# Designing a nanobody against a gluconate 2-dehydrogenase subunit 3 family protein

The target is a gluconate 2-dehydrogenase subunit 3 family protein from the bacterium Chthonomonas, possibly one domain of it. The binder is a nanobody, a single antibody domain that touches its target mainly through three loops, CDR1 to CDR3. Every structure and outcome below was computed by a structure prediction model; nothing was measured.

Target: MTNDAAPLFNALQWQTLCALADTVIPADDYPSATEAGVDRYLIRIFSTDLRGQLTTYRLCLDLLNEEVELLHGASFPNLSAEQREDVLTRLERGQHALTWPLHPGHFLQRLYHLVAEGYYSDPGNGGNRDAISWKMIGFEVTA

The site combines a helix and nearby loops. The helix offers greasy L59 and L63 beside acidic D62, E66 and E69. Around it lie T55 and R58, the N-terminal stretch near P7 and N10, and a loop running from L98 to P101.

Starting nanobody: DVQLVESGGGLVQPGGSLRLSCAASESIFSGNSMAWYRQGPGEQRELVAVIPDEGLGYYADSVKGRFTISRDNAKNMVYLLMSNLRPEDTAVYYCNRLAGRPWGQGTQVTVSS

Modelled complex:
Amino acid sequence: MTNDAAPLFNALQWQTLCALADTVIPADDYPSATEAGVDRYLIRIFSTDLRGQLTTYRLCLDLLNEEVELLHGASFPNLSAEQREDVLTRLERGQHALTWPLHPGHFLQRLYHLVAEGYYSDPGNGGNRDAISWKMIGFEVTA
Amino acid sequence: DVQLVESGGGLVQPGGSLRLSCAASESIFSGNSMAWYRQGPGEQRELVAVIPDEGLGYYADSVKGRFTISRDNAKNMVYLLMSNLRPEDTAVYYCNRLAGRPWGQGTQVTVSS
Repeated sequence: MTNDAAPLFNALQWQTLCALADTVIPADDYPSATEAGVDRYLIRIFSTDLRGQLTTYRLCLDLLNEEVELLHGASFPNLSAEQREDVLTRLERGQHALTWPLHPGHFLQRLYHLVAEGYYSDPGNGGNRDAISWKMIGFEVTA
Repeated sequence: DVQLVESGGGLVQPGGSLRLSCAASESIFSGNSMAWYRQGPGEQRELVAVIPDEGLGYYADSVKGRFTISRDNAKNMVYLLMSNLRPEDTAVYYCNRLAGRPWGQGTQVTVSS
């Protein structure tokens, strides 16, 4: 799988950010965040409105993976769904081994908000690869 | 194809100082947060200091006020100035980008009277 977000994020950072998005909105009766195009939304927003926050996001994604390495000997994308949820719950509660530049819970809250924005955005924003989420949430795009 | 070289370790008395250096390849260094880690005997590797590509370094509580991380982006170098060293600072010190693999060989710091 190529890194569609270069040079914004390196391959592990990008895989981690996508895995986080799919943890926030997993697939079930509806598509997951990345199946609905949140990955394209994130590329767009970090290229524009959030360009000034790239250093912070890169740093926090790397720290998240160091925390996961300490807990599980793995990277976040390689964790099970249950392990991912446990790690995120720990970080939300300020339970972390490493020194972070900001409270990890605040980082996660901002990330959850971005994922939701990308998921429920208009198809023209790059947040929806197909119209399936529009139909499922009762919003229809007219030709 | 050596990508990380740590140096500057040695034997020093409590209260002493050392300056560690790290030469990194462009691919490891450019655009990345760089960090120093340490691993004591029988312990897990711990993060000691981080310096982002732009901005100030930050530190684990155990070394705040005693250690200073810096970087020279023109030379792809990272440094760790360690002062007021204590026996518990004894470890192999490693440099890498955050979440980076593989590790270099590290440089041994021994603080002993």

In the starting model, binder L98 and A99 in CDR3 pack on the target's D62, with L98 also reaching L63. The backbone of A99 hydrogen-bonds to E66, as does framework residue Y37. R101 forms a salt bridge with E69, Y58 in CDR2 packs on L59, T99 and W100, and framework L47 packs on the target's own L98.

Each mutant below is compared with the current lead, the best design so far.

## G to T at position 57

G57 sits in CDR2, beside Y58, and has no steady contact with the target. The edit adds a small, branched, polar side chain.

This mutant is expected to be a much weaker binder, and the model finds no placement it trusts. With no contact lost at G57 itself, the contacts don't explain the drop; threonine's extra bulk may be poorly tolerated here. The starting design remains the lead.

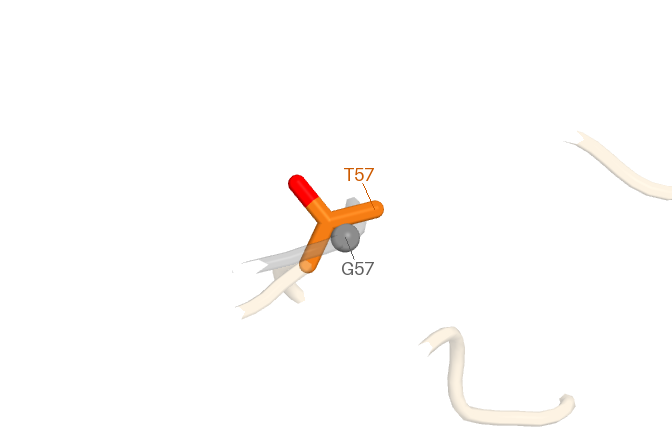
G57T, with the old side chain in gray and the new one in orange, laid onto the earlier design's pose; no target residue is close enough to be drawn in blue. Here and below, any dashes link polar atoms that lie close in one sampled model; the text goes by what most predictions agree on, which may be fewer bonds.

## R to K at position 101

R101, in CDR3, holds a salt bridge with the target's E69. Lysine keeps the positive charge on a differently shaped side chain.

Predicted affinity rises, and K101 enters the lead. The salt bridge with E69 survives, as fits two positively charged residues facing an acid. Binder L98 also gains packing on L59, though the contacts alone don't show why lysine does better.

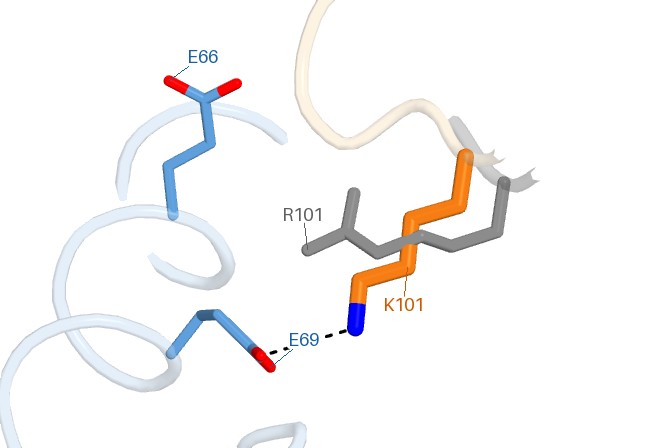
R101K beside the target's E66 and E69.

## Y to R at position 58, K to R at position 101

In the current lead, Y58 packs on the target's L59, T99, W100 and P101, and its side chain hydrogen-bonds to the backbone of T99. K101 holds the salt bridge with E69. This mutant puts arginine at both positions.

It is expected to bind far more weakly, with no dependable pose, so the lead stands. One likely reason is that a charged arginine suits the greasy part of Y58's surroundings less well than an aromatic ring, but the paired edits can't be separated here.

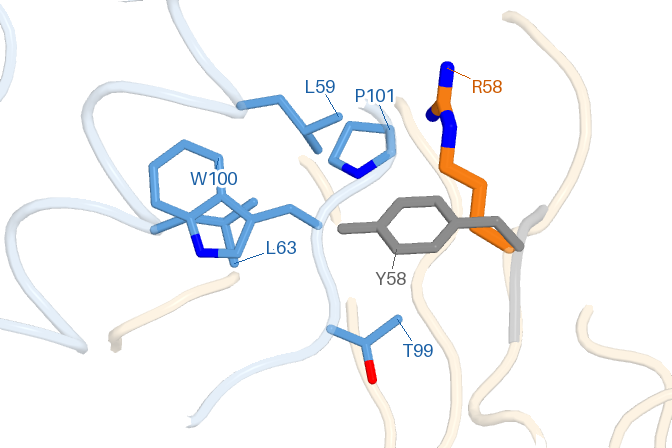
Y58R laid onto the earlier design's pose, near the target's L59, L63, T99, W100 and P101.

## Y to I at position 58

The same tyrosine is now replaced alone, by isoleucine: still greasy, but smaller, with no ring and no hydroxyl.

Predicted affinity falls sharply, and the model can't settle on a way for the mutant to dock. Isoleucine can't make the tyrosine side chain's hydrogen bond to T99, which may be part of the cost. The lead keeps Y58.

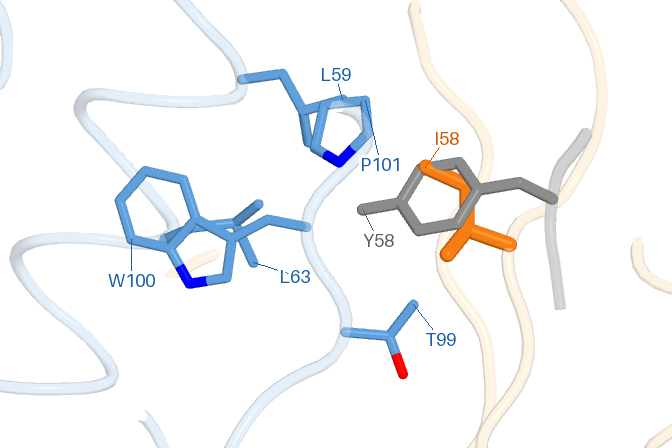
Y58I near the target's L59, L63, T99, W100 and P101.

## G to L at position 31, Y to I at position 58

Here isoleucine at 58 returns with a partner. G31, in CDR1, only grazes the target's R58 in the current lead, and leucine gives it a greasy side chain.

This time the mutant is expected to be a stronger binder, and both edits are carried forward. L31 packs on F9 and N10, and its backbone hydrogen-bonds to Q13. N32 now hydrogen-bonds to N10, and S33 to D62. I58 keeps only W100, while L98 loses L59 and A99 loses D62. Since Y58I failed alone, L31 makes the difference in its company, plausibly by adding greasy contact at the N-terminal stretch.

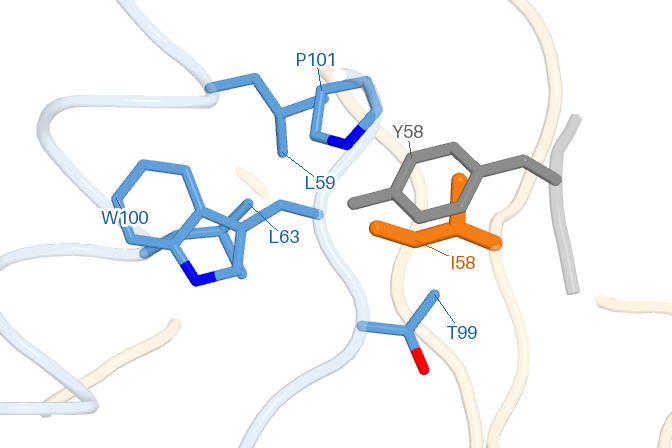
Y58I, from the mutant that also carries G31L, near the target's L59, L63, T99, W100 and P101.

## P to R at position 52, L to I at position 98

P52, in CDR2, packs on the target's T55 and L59. Binder L98 packs on D62, L63 and E66. The mutant gains a long charged side chain at the first position and a differently branched greasy one at the second.

Predicted affinity drops steeply, with no reliable pose, and the lead is unchanged. Arginine's charge may sit badly against L59, but the pair doesn't reveal which edit does the damage.

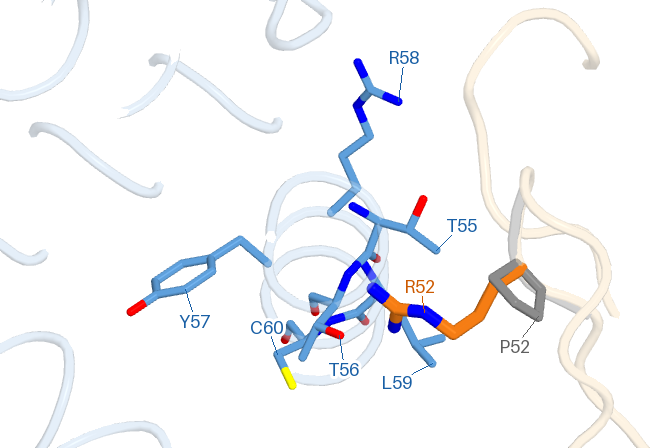
P52R laid onto the earlier design's pose, near the target's T55, T56, Y57, R58, L59 and C60.

## L to F at position 31, S to E at position 33

Both residues are in CDR1. L31 packs on F9 and N10 and has its backbone bond to Q13; S33 packs on D62 and hydrogen-bonds to it. The edits bring in a bulkier aromatic and a negative charge.

The mutant is expected to be a far weaker binder, its placement unresolved. Glutamate would bring a negative charge towards acidic D62, a likely source of repulsion, though phenylalanine's share is unknown. L31 and S33 stay.

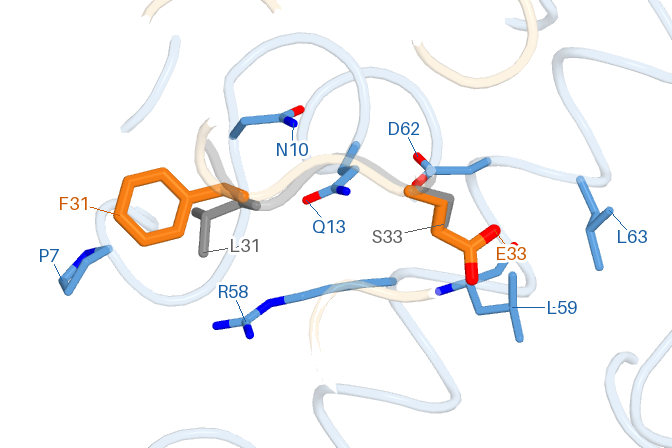
L31F and S33E laid onto the earlier design's pose, near the target's P7, N10, Q13, R58, L59, D62 and L63.

## P to D at position 52, I to Y at position 58

P52 still packs on T55 and L59, and I58 on W100. This mutant places an acid at 52 and restores tyrosine at 58.

Predicted affinity falls, though a pose survives, and the lead holds. D52 keeps T55 but loses L59, as might be expected of a charged group beside a greasy one. Y58 packs on L59 and P101, L31 on P7, and D53 gains contact with T55. Against that, S33 loses all its contacts with D62. The two edits can't be told apart.

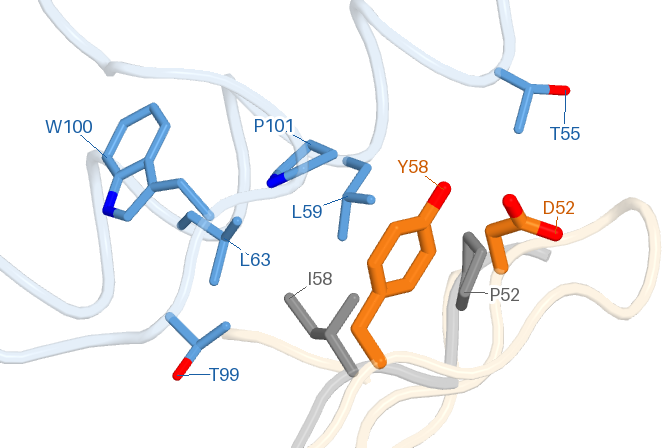
P52D and I58Y near the target's T55, L59, L63, T99, W100 and P101.

## E to N at position 54, A to K at position 99

E54, in CDR2, makes only slight contact with T55. A99 packs on N65, and its backbone hydrogen-bonds to E66. The edits remove a charge at 54 and add a long, positively charged side chain at 99.

The mutant is expected to be a weaker binder and is set aside. The nanobody shifts to a different pose, where K99 packs on V24 and Y112 and forms salt bridges with E85 and E92. Lysine's attraction to acids may favor that other surface; N54 has no steady contact.

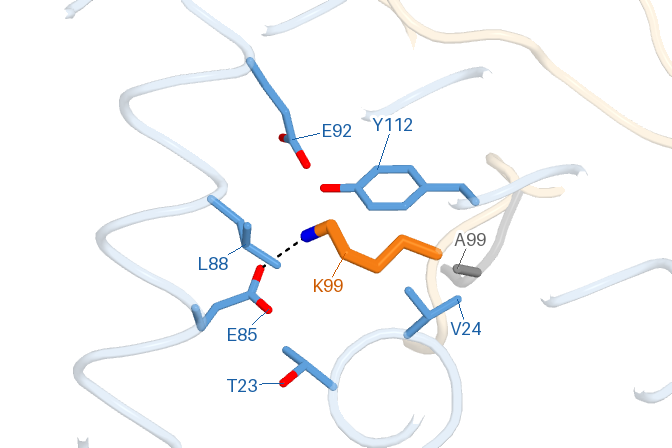
A99K in the new pose, with the old binder laid onto it, near the target's T23, V24, E85, L88, E92 and Y112.

## G to A at position 57, K to R at position 101

G57 still has no steady contact, while K101 holds its salt bridge with E69. Alanine adds a single methyl group; arginine returns to 101.

Predicted affinity rises, and both edits join the lead. R101 keeps the salt bridge and A57 still touches nothing steadily. Elsewhere, D53 hydrogen-bonds to T55, I58 packs on L59 and A99 on D62, while L31 gives up F9, N10 and Q13. These gains may outweigh the losses, but neither edit can be credited alone.

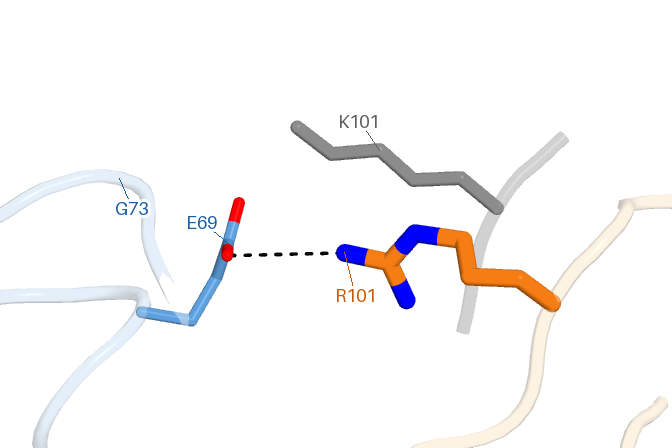
K101R near the target's E69 and G73.

## P to L at position 52, Y to I at position 59

In the new lead, P52 only brushes T55, and the backbone of Y59, also in CDR2, hydrogen-bonds to T99. Both edits put in flexible greasy side chains.

The mutant is expected to bind much more weakly, without a trustworthy pose. Y59's listed bond comes from its backbone, which isoleucine also has, so the contacts don't explain the fall. The lead stays put.

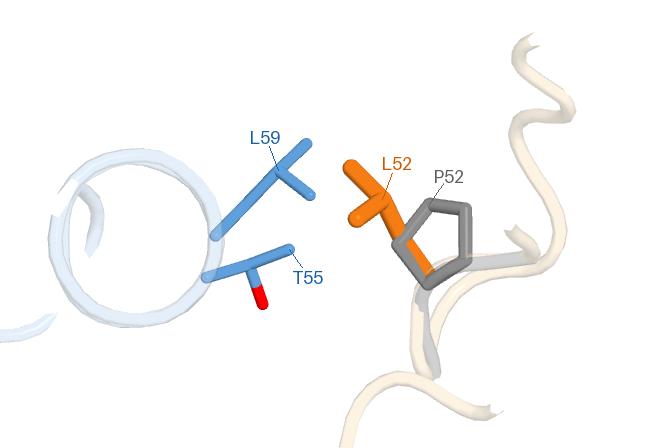
P52L laid onto the earlier design's pose, near the target's T55 and L59.

## E to M at position 54

E54 again makes only slight contact with T55. Methionine is similar in length but uncharged and greasy.

Predicted affinity falls heavily and the pose is lost. So faint a contact can't account for this; losing the charge may matter in some way the model doesn't show. E54 is kept.

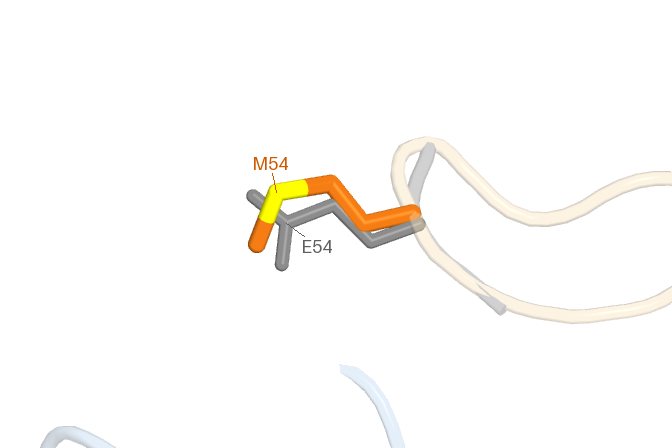
E54M laid onto the earlier design's pose, with no target residue close enough to be drawn.

## L to V at position 31

L31 now lies lightly against P7 and R58. Valine is also greasy, but shorter.

The mutant is expected to be a weaker binder, so leucine remains. V31 packs on R58, and D53 gains a salt bridge with R58. Those look like improvements, so the contacts don't explain the result; valine's shorter reach is one possibility.

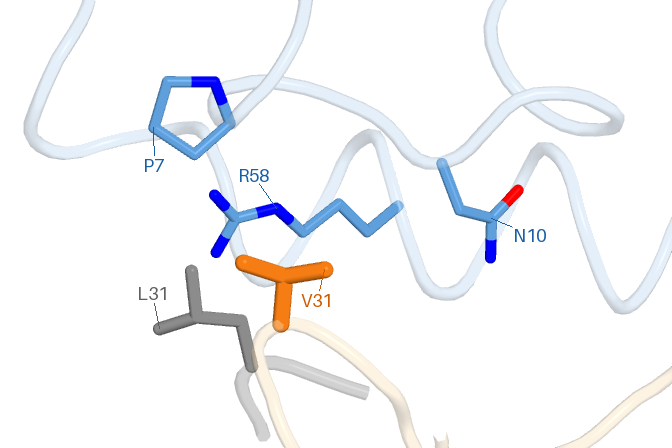
L31V near the target's P7, N10 and R58.

## L to I at position 98

Binder L98 packs on D62, L63 and E66. This edit, seen earlier beside P52R, now stands alone.

Predicted affinity falls far, with no credible pose. The two side chains are equally greasy and equal in size, so shape is the likely issue. L98 stays in the lead.

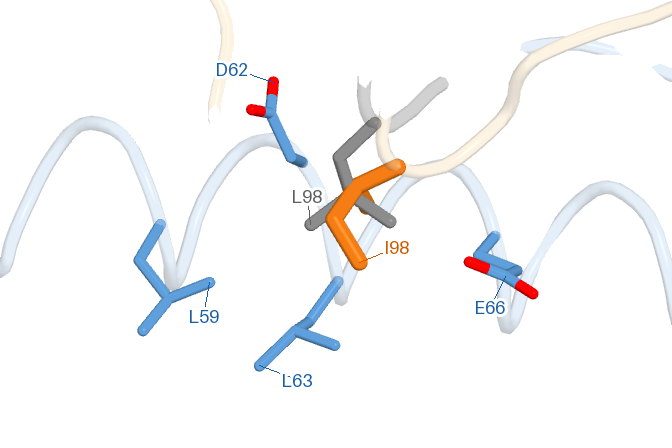
L98I near the target's L59, D62, L63 and E66.

## L to K at position 98, A to L at position 99

L98 keeps the packing just described, while A99 packs on D62 and bonds to E66 through its backbone. The mutant has a charged side chain at 98 and a larger greasy one at 99.

It is expected to be a far weaker binder, with no clear docking, and the lead is untouched. Lysine could in principle attract D62 and E66, but it would give up leucine's greasy packing on L63. Leucine at 99 may also be too bulky; the pair leaves this open.

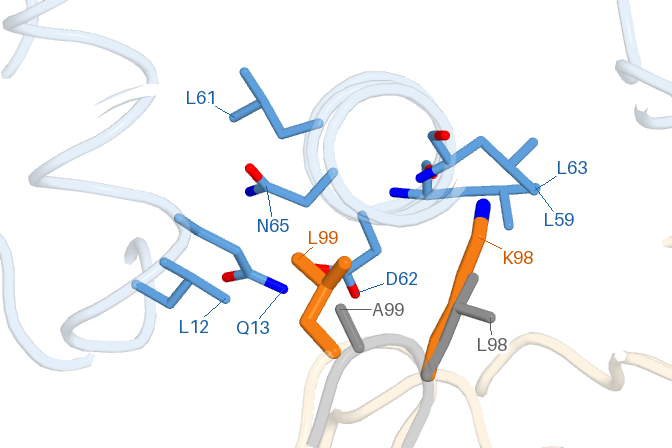
L98K and A99L laid onto the earlier design's pose, near the target's L12, Q13, L59, L61, D62, L63 and N65.

## L to D at position 31, D to H at position 53

L31 rests lightly on P7 and R58, and D53, in CDR2, hydrogen-bonds to T55. The edits move an acid into CDR1 and take one out of CDR2.

Predicted affinity plunges and no firm pose emerges. Aspartate loses leucine's greasy character, and histidine may not replace D53's bond to T55, but their effects are mixed. Neither edit is kept.

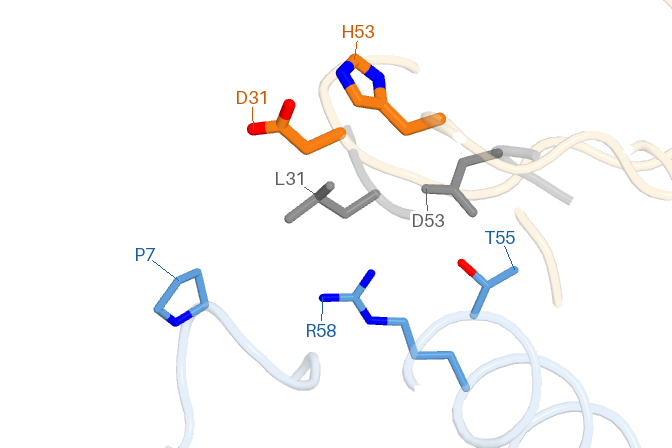
L31D and D53H near the target's P7, T55 and R58.

## N to F at position 32, R to S at position 97

N32, in CDR1, hydrogen-bonds to the target's N10, and R97, in CDR3, sits at the edge of the same residue. The edits bring a large aromatic and a small polar side chain.

The mutant is expected to be a much weaker binder, again with no pose to rely on. Phenylalanine's side chain can't hydrogen-bond to N10, a plausible loss, though R97S may contribute. The lead stands.

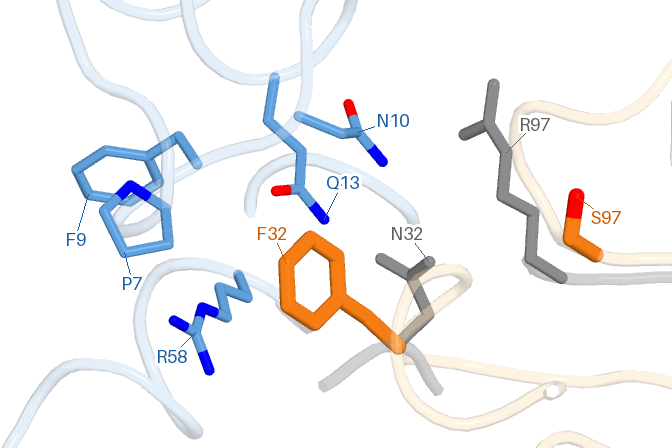
N32F and R97S near the target's P7, F9, N10, Q13 and R58.

## The final design

The best design carries G31L, G57A and Y58I, with arginine back at 101. It is predicted to bind far better than the starting nanobody, with a confident modelled interface.

Final nanobody: DVQLVESGGGLVQPGGSLRLSCAASESIFSLNSMAWYRQGPGEQRELVAVIPDEGLAIYADSVKGRFTISRDNAKNMVYLLMSNLRPEDTAVYYCNRLAGRPWGQGTQVTVSS

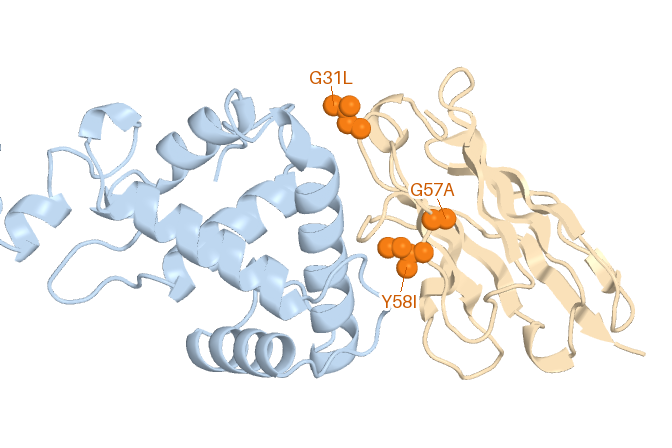
The whole final complex, with the target in pale blue, the binder in pale orange and the side chains that differ from the start as orange spheres.

## What this target wants from a binder

The predictions favor a compact greasy contact set among acid-seeking ones. Binder L98 is central: it packs against D62, L63 and E66, and even isoleucine alone is heavily penalized. Beside it, small A99 fits while its backbone bonds to E66; lysine and leucine both did poorly there, though always with another edit. At 101, a positive charge facing E69 is favored, and both lysine and arginine serve. Y37, never varied, adds a hydrogen bond to E66.

Position 58 depends on its surroundings. Tyrosine served the early lead, and isoleucine paid off only with leucine at 31, where valine alone was weaker. In CDR1, N32 offers a polar partner for N10; in CDR2, D53 does the same for T55.

The predictions advise caution with P52, whose replacements all came in losing pairs, and with E54, where methionine alone was costly despite little visible contact. At 57, alanine appeared in an improved pair while threonine failed, which hints at a preference for small residues. An added acid near D62 is also best avoided, though that rests on one paired edit.